Student: The target is a Streptococcus 3-hydroxyacyl-ACP dehydratase of the FabZ family: MDKISMIDNIIYLDTHRIITERRLTMSEDVFGDHFPLFPVLPGVLLLEMISQSLTLFLASFQFPNFFELNFEKVKFQNYARPGDCLKAEIVLKKETIKEYTFSADIKTDTKSIAKIKKIKIIKKGY

The starting minibinder is: PRERTYIVTPDEDPDEVTITLRGVPLSGQGEALLKIARALIDIFPDLYKVLIGGPPELEPAEDVPPVIEDGEYIFVFDDDDQ

Backbone model:
């Protein structure tokens, strides 16, 4: 069971994109228990932020039933640290009968944190 | 039976990784992804470093060994590990 919430607010939503935000604080369990010397949000939790944003975006598409999620060629460009306010912009690039394709960009006001050009979601039971 | 599968694939660029989640809900995978990264600390520290996006110090996760096949690191959790 996973209880890590990576989204504070939806700040924009339409049929083609969602923008979410998450302010990182020093009180996060992931910082206090896992990074005593150099508090940095693990990159895999940035992927979870994208997944939670996609869940919110696809809720408007009614009944998202998915088989596979693929993050292609992920590279983390900068550290996300306590005090950062992360904004994740997820853009729908293509939809077919079998899959969705998205891009994602996570940044702060001053730093690019992660950019993923191709994220695929394979629909279940198409 | 359907199992929860996480596939970590190193790319040709050593700073890049491809990650596949199969048989799981779209979101809610954060703790599983952390456990997978921690399982790589001793096995493939350079890949662990890519997954974490820098030099954070996590403790290893000893009970999540991957199957290594065709250059991919495959983590499978059955239903009673939820």
């Amino acid at each position: 069971m996973d209880k890590i919430s990576m989204i504070d607010n939806i700040i924009y939503l339409d049929t083609h994109r969602i923008i979410t935000e998450r302010r990182l604080t020093m009180s996060e369990d992931v910082f206090g228990d896992h990074f005593p010397l150099f508090p940095v949000l693990p990159g895999v939790l940035l992927l979870e932020m994208i997944s939670q944003s996609l869940t919110l975006f696809l809720a408007s598409f009614q009944f998202p039933n998915f088989f596979e999620l693929n993050f292609e060629k992920v590279k983390f460009q900068n550290y996300a640290r306590p005090g950062d306010c992360l904004k994740a912009e997820i853009v729908l690039k293509k939809e077919t009968i079998k899959e969705y394709t998205f891009s994602a960009d996570i940044k702060t006001d001053t730093k690019s944190i992660a950019k993923i050009k191709k994220i695929k979601i394979i629909k279940k039971g198409y | 039976p359907r199992e929860r599968t996480y596939i970590v694939t190193p790319d040709e660029d050593p700073d890049e990784v491809t990650i596949t989640l199969r048989g799981v809900p779209l979101s809610g995978q954060g703790e599983a992804l952390l456990k997978i990264a921690r399982a790589l600390i001793d096995i493939f520290p350079d890949l662990y470093k890519v997954l974490i996006g820098g030099p954070p110090e996590l403790e290893p996760a000893e009970d999540v060994p991957p199957v290594i096949e065709d250059g991919e690191y495959i983590f499978v959790f059955d239903d009673d590990d939820q």

Every structure and binding effect here is computed rather than measured.

The first mutant changes binder leucine 33 to methionine and leucine 51 to serine. Both leucines touch target Val44, and Leu51 forms backbone hydrogen bonds with target Gly43 and Val44. Keep, cut, or indifferent?

Tutor: Cut; predicted binding worsens sharply, so the starting design remains the incumbent. No reliable pose emerges, leaving no contacts to explain why.

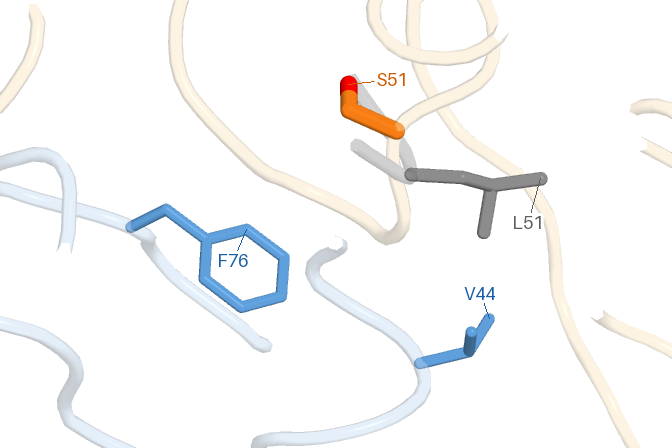
Leucine 51 to serine near target Val44 and Phe76, with the old side chain gray, the new orange and the target blue. Only one of the repeated predictions is pictured each time, with dashes for its possible hydrogen bonds; the discussion ignores those that don't recur across predictions.

Student: Classify arginine 38 to lysine with leucine 51 to glutamine: affinity-enhancing, affinity-reducing, or neutral? Arg38 only grazes target His34.

Tutor: Affinity-reducing, by prediction. Lys38 makes no lasting contact, and Gln51 loses leucine's backbone bonds and packing. A polar amide probably suits target Val44 poorly.

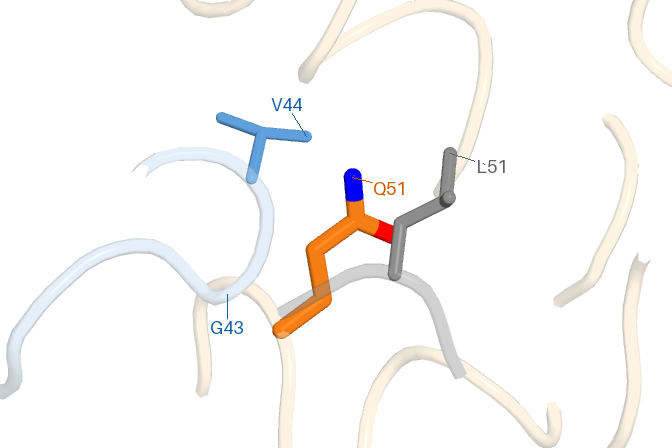
Leucine 51 to glutamine near target Gly43 and Val44, with the old binder overlaid on the new pose.

Student: What happens with glutamate 31 to serine and leucine 51 to asparagine? Glu31 touches target Ile4 and the like-charged Asp2, which its backbone hydrogen-bonds.

Tutor: Predicted binding goes far down. Ser31 hardly reaches either residue, and Asn51 leaves target Gly43 and Val44 for Phe76. Either lost attachment could be responsible.

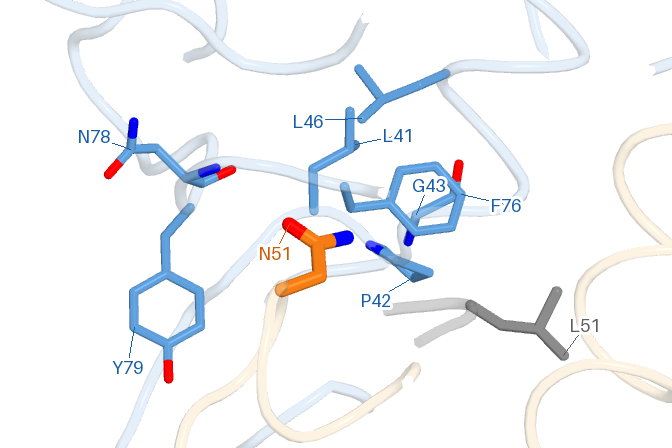
Leucine 51 to asparagine near target Gly43 and Phe76, with the old binder overlaid on the new pose.

Student: Stronger or weaker with threonine 20 to methionine and leucine 33 to phenylalanine? Thr20, on a strand, touches target Glu68 and hydrogen-bonds Asn70; the helical Leu33 meets target Val44.

Tutor: Much weaker, as modelled. Met20 touches target Asn70 but lacks the hydroxyl for that bond. Phe33 adds target Leu47 and Glu48, while binder Leu34 loses target Val44, so the ring may displace its helix.

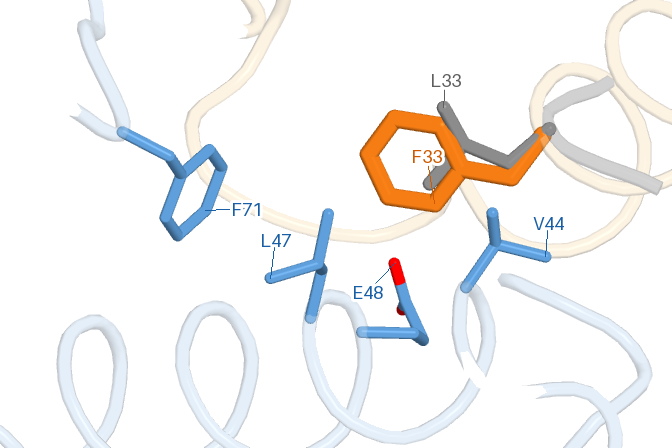
Leucine 33 to phenylalanine near target Val44, Leu47 and Glu48.

Student: Would I regret ordering glutamate 16 to tyrosine with isoleucine 52 to phenylalanine? Glu16 lies against target Lys73 and Lys75; Ile52 touches target Pro42 and shares a backbone bond with Gly43.

Tutor: Not really; predicted binding is about unchanged, and the incumbent stays. Those contacts survive, and Phe52 adds target Phe35. Both sites seem to tolerate a ring.

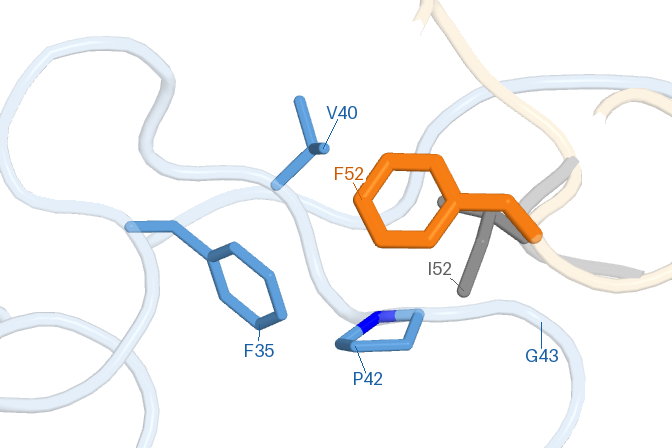
Isoleucine 52 to phenylalanine near target Phe35 and Pro42.

Student: How would binding shift with leucine 26 to serine and isoleucine 52 to leucine? Leu26 reaches from a loop into target Leu54, Thr55, Phe66, Leu69 and Ile121.

Tutor: It is predicted to weaken. Ser26 holds no stable contact, and Leu52 trades target Pro42 and Gly43 for His34 and Phe35. Vacating the largely hydrophobic patch plausibly hurts, though both edits may contribute.

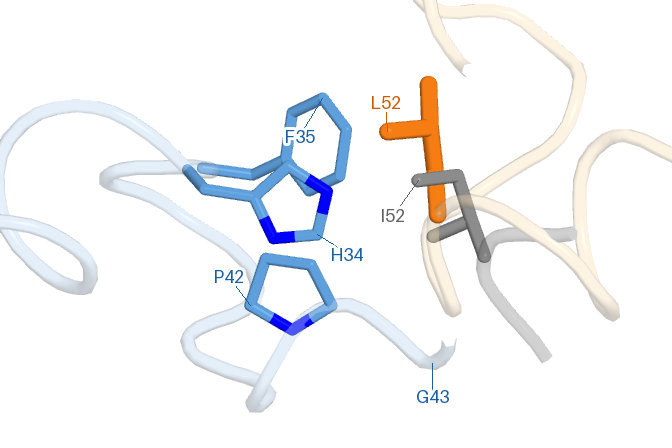
Isoleucine 52 to leucine near target His34, Phe35 and Gly43.

Student: Give me a call on leucine 21 to phenylalanine with glutamine 29 to serine. Leu21 meets target Leu69 through both backbone pairing and packing; Gln29's backbone bonds to target Glu48.

Tutor: Cut; computed binding is far worse. The binder cannot be placed with confidence, so crowding by the rigid ring is only a guess.

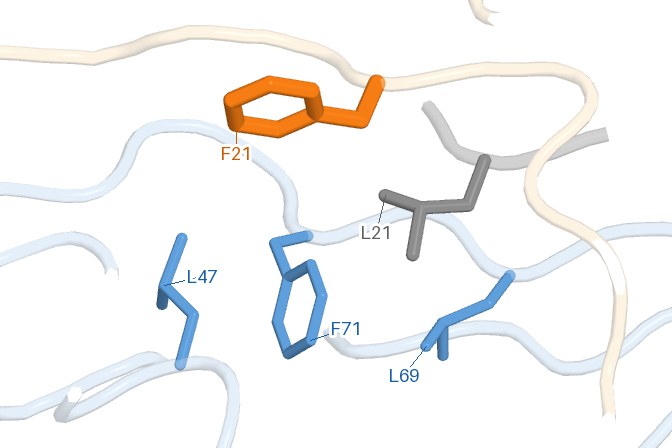
Leucine 21 to phenylalanine, overlaid on the earlier pose, near target Leu69 and Phe71.

Student: How would you classify leucine 21 to tryptophan with leucine 34 to lysine? Leu34 rests against target Pro42, Val44 and Leu45.

Tutor: Strongly affinity-reducing, in the prediction. Trp21 keeps target Leu69 and adds Ser51 and Phe71, but Lys34 only brushes target Val44. Charge probably suits that nonpolar patch badly, and tryptophan may be too bulky.

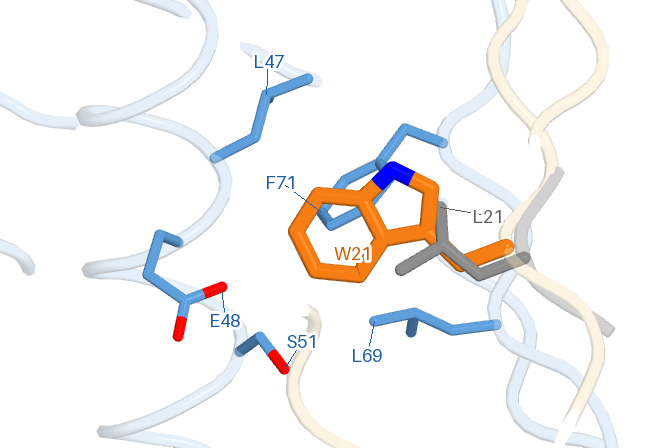
Leucine 21 to tryptophan near target Ser51, Leu69 and Phe71.

Student: What happens with glycine 30 to isoleucine and glycine 54 to leucine? Gly30's backbone bonds to target Asp2 and Glu48; Gly54 skims target Tyr79.

Tutor: Expected binding drops steeply. Ile30 touches target Ile4, Leu45 and Glu48 but loses both bonds. Leu54 meets target Phe35, Phe38, Val40 and Tyr79. The added bulk may keep the binder's backbone from settling close.

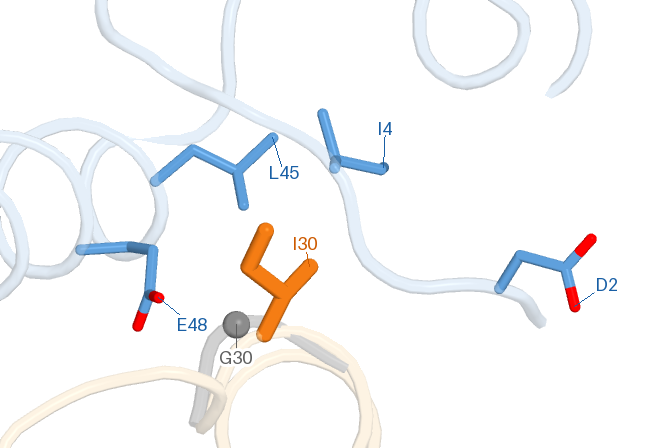
Glycine 30 to isoleucine near target Asp2, Leu45 and Glu48.

Student: Stronger or weaker with threonine 18 to phenylalanine and glutamate 57 to serine? Thr18 touches target Glu72 and hydrogen-bonds the Lys73 backbone; Glu57 grazes target His34, Phe35 and Leu37.

Tutor: Far weaker, by prediction, with no dependable pose to inspect. Losing threonine's hydroxyl may loosen the strand pairing.

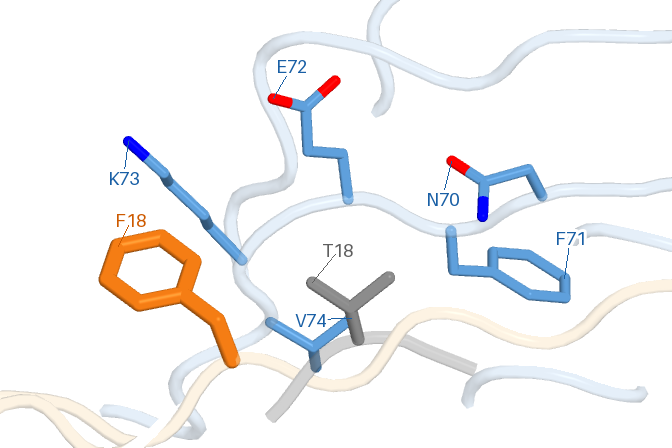
Threonine 18 to phenylalanine, overlaid on the earlier pose, near target Glu72 and Lys73.

Student: Would I regret leucine 21 to alanine with leucine 26 to methionine? Both leucines touch target Leu69.

Tutor: Probably; modelled binding gets worse. Ala21 keeps only its backbone bond, while Met26 retains target Leu54, Phe66 and Ile121 and gains Leu58. Neither side chain now covers target Leu69, which may explain the loss.

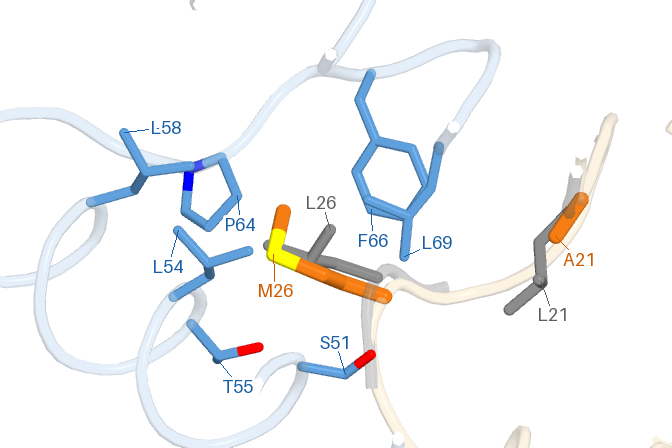
Leucine 21 to alanine and leucine 26 to methionine near target Leu54, Leu58 and Leu69.

Student: How would binding shift with glutamate 31 to tyrosine and leucine 51 to lysine, replacing partners of target Asp2 and Val44?

Tutor: It would be expected to weaken greatly. No trustworthy pose shows why, though it fits the other losses with polar residues at binder position 51.

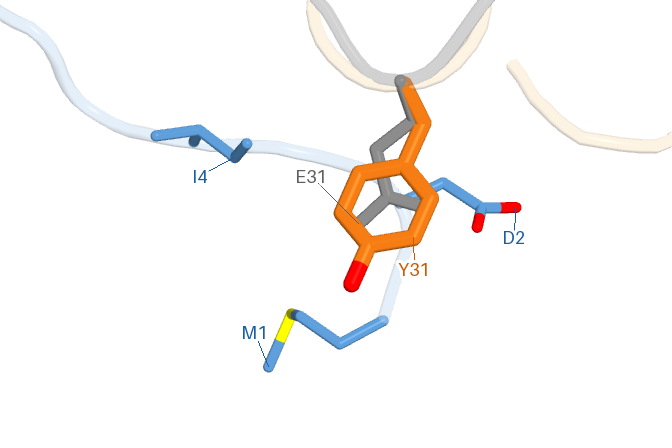
Glutamate 31 to tyrosine near target Met1, Asp2 and Ile4.

Student: Keep or cut leucine 21 to methionine with glycine 23 to asparagine? These strand residues pair with the backbones of target Leu69 and Phe67.

Tutor: Keep; predicted binding improves, making this the incumbent. Both pairings persist, Met21 still rests against target Leu69, and Asn23 adds packing with target Phe67. Flexible methionine may fit where rings or alanine do not, but neither edit is tested alone.

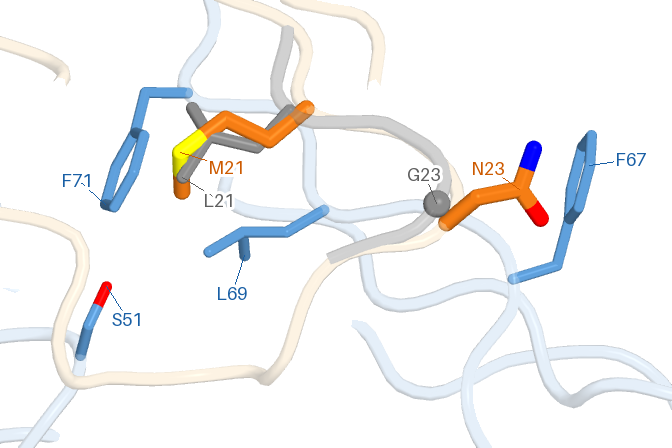
Leucine 21 to methionine and glycine 23 to asparagine near target Phe67 and Leu69.

Student: Classify serine 27 to alanine with glutamate 57 to proline. Ser27 touches target Ser51 and Gln52 and hydrogen-bonds Thr55; Glu57 brushes target Phe38.

Tutor: Neutral, as computed, so neither edit carries forward. Ala27 keeps the packing without the bond, suggesting that hydroxyl is dispensable. Pro57 merely skims target Phe35.

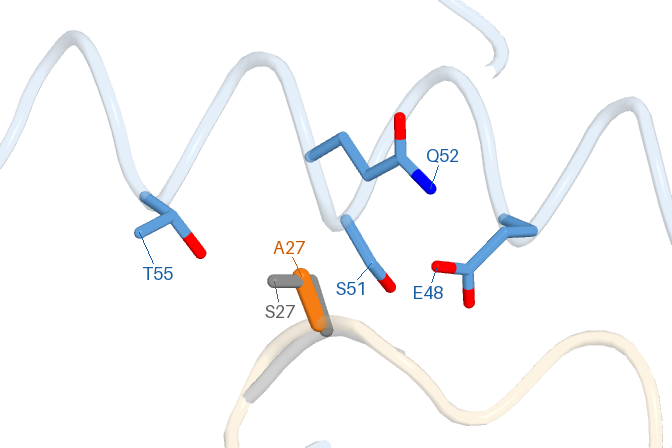
Serine 27 to alanine near target Ser51, Gln52 and Thr55.

Student: What happens with leucine 26 to tryptophan and glycine 54 to tryptophan? Leu26 occupies the hydrophobic patch, its backbone bonded to target Ser51; Gly54 grazes target Tyr79.

Tutor: Predicted binding falls sharply. Trp26 reaches target Leu58, Phe63 and Phe67 but loses Ser51, Phe66, Leu69 and Ile121, perhaps being too large to seat. Trp54 meets target Phe35, Phe38 and Tyr79, yet its loop may need glycine's flexibility.

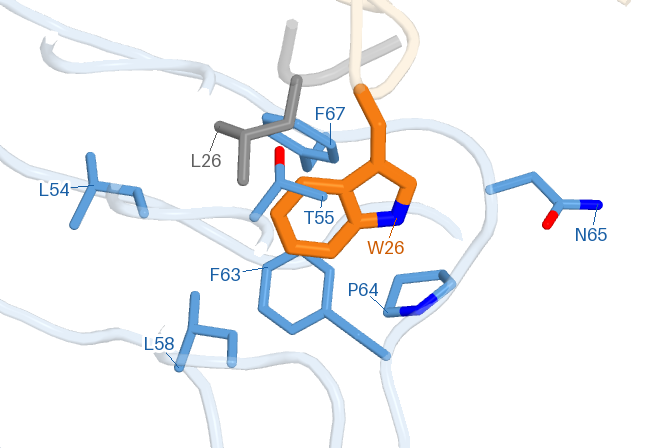
Leucine 26 to tryptophan near target Leu54, Leu58 and Phe67.

Student: Stronger or weaker with glycine 30 to alanine and glycine 53 to asparagine? Gly30 bonds to target Asp2 and Glu48; Gly53 lightly contacts target Val40, Gly43, Phe76 and Tyr79.

Tutor: Stronger, as modelled, and both edits join the incumbent. Ala30 keeps only the bond to target Asp2 but nestles against Leu45 and Glu48. Asn53 touches target Phe76 and hydrogen-bonds the Asn78 backbone. A helix-friendly methyl may fit where isoleucine crowds, and the amide may secure the loop; either could drive the gain.

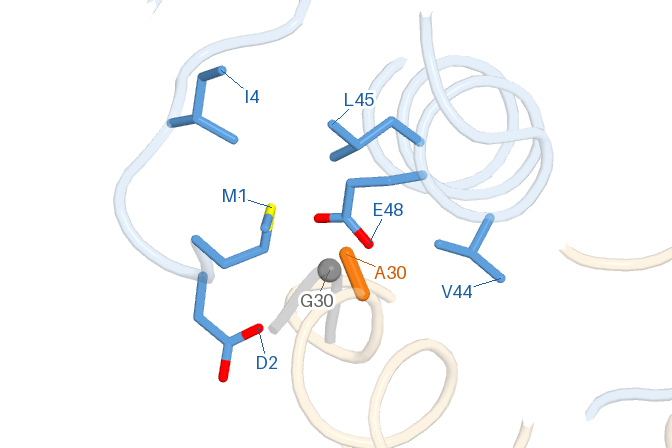
Glycine 30 to alanine near target Asp2, Leu45 and Glu48.

Student: Would I regret aspartate 11 to asparagine with leucine 51 to glycine? Asp11 touches target Lys73; Leu51 still holds target Gly43 and Val44.

Tutor: Probably; predicted binding gets far worse. The pose shifts, Asn11 scarcely reaches target Lys73, and Gly51 keeps only its bond to target Gly43. Losing the hold on target Val44 is again a plausible cause.

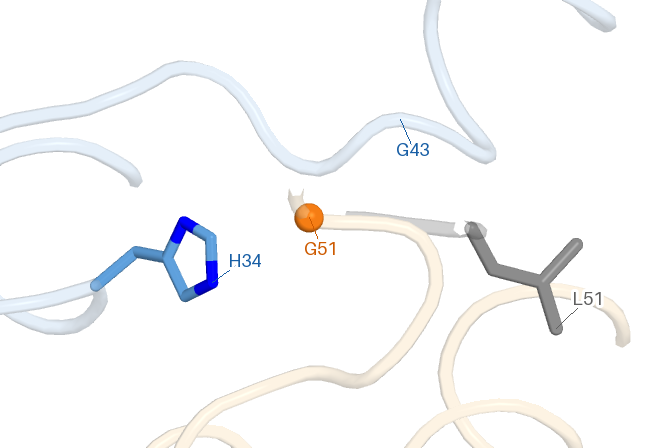
Leucine 51 to glycine near target His34 and Gly43, with the old binder overlaid on the new pose.

Student: Which design is best overall?

Tutor: The incumbent, combining leucine 21 to methionine, glycine 23 to asparagine, glycine 30 to alanine and glycine 53 to asparagine. It is predicted to bind far better than the start, with a confidently modelled interface: PRERTYIVTPDEDPDEVTITMRNVPLSGQAEALLKIARALIDIFPDLYKVLINGPPELEPAEDVPPVIEDGEYIFVFDDDDQ

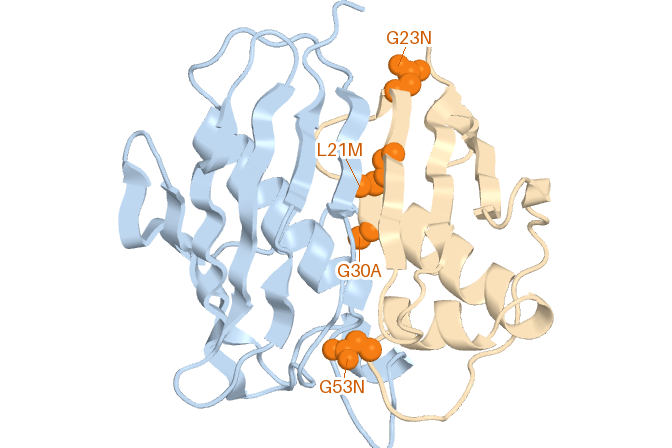
The final complex, with the target pale blue, the binder pale orange and the changed side chains as orange spheres.

Student: What does this target want from a binder?

Tutor: The predictions favor a binder strand, residues 17 to 24, paired with the target backbone from Phe67 to Val74, with hydrogen-bonding threonines at binder positions 18 and 20. They favor medium-sized hydrophobic side chains: Met21 against target Leu69 and Phe71, Leu26 among target Leu54, Leu69 and Ile121, and Leu33, Leu34 and Leu51 around target Val44. Binder position 30 does best small, where the helix begins beside target Asp2 and Glu48, and asparagines appear to suit binder positions 23 and 53.

They disfavor polar residues or glycine at binder position 51, charge at 34, and bulky replacements at 18, 21, 26, 30, 33 and 54, even when those add contacts. Because the edits come in pairs, each preference is an inference, but the predicted gains come from modest changes that preserve the strand pairing and hydrophobic anchors.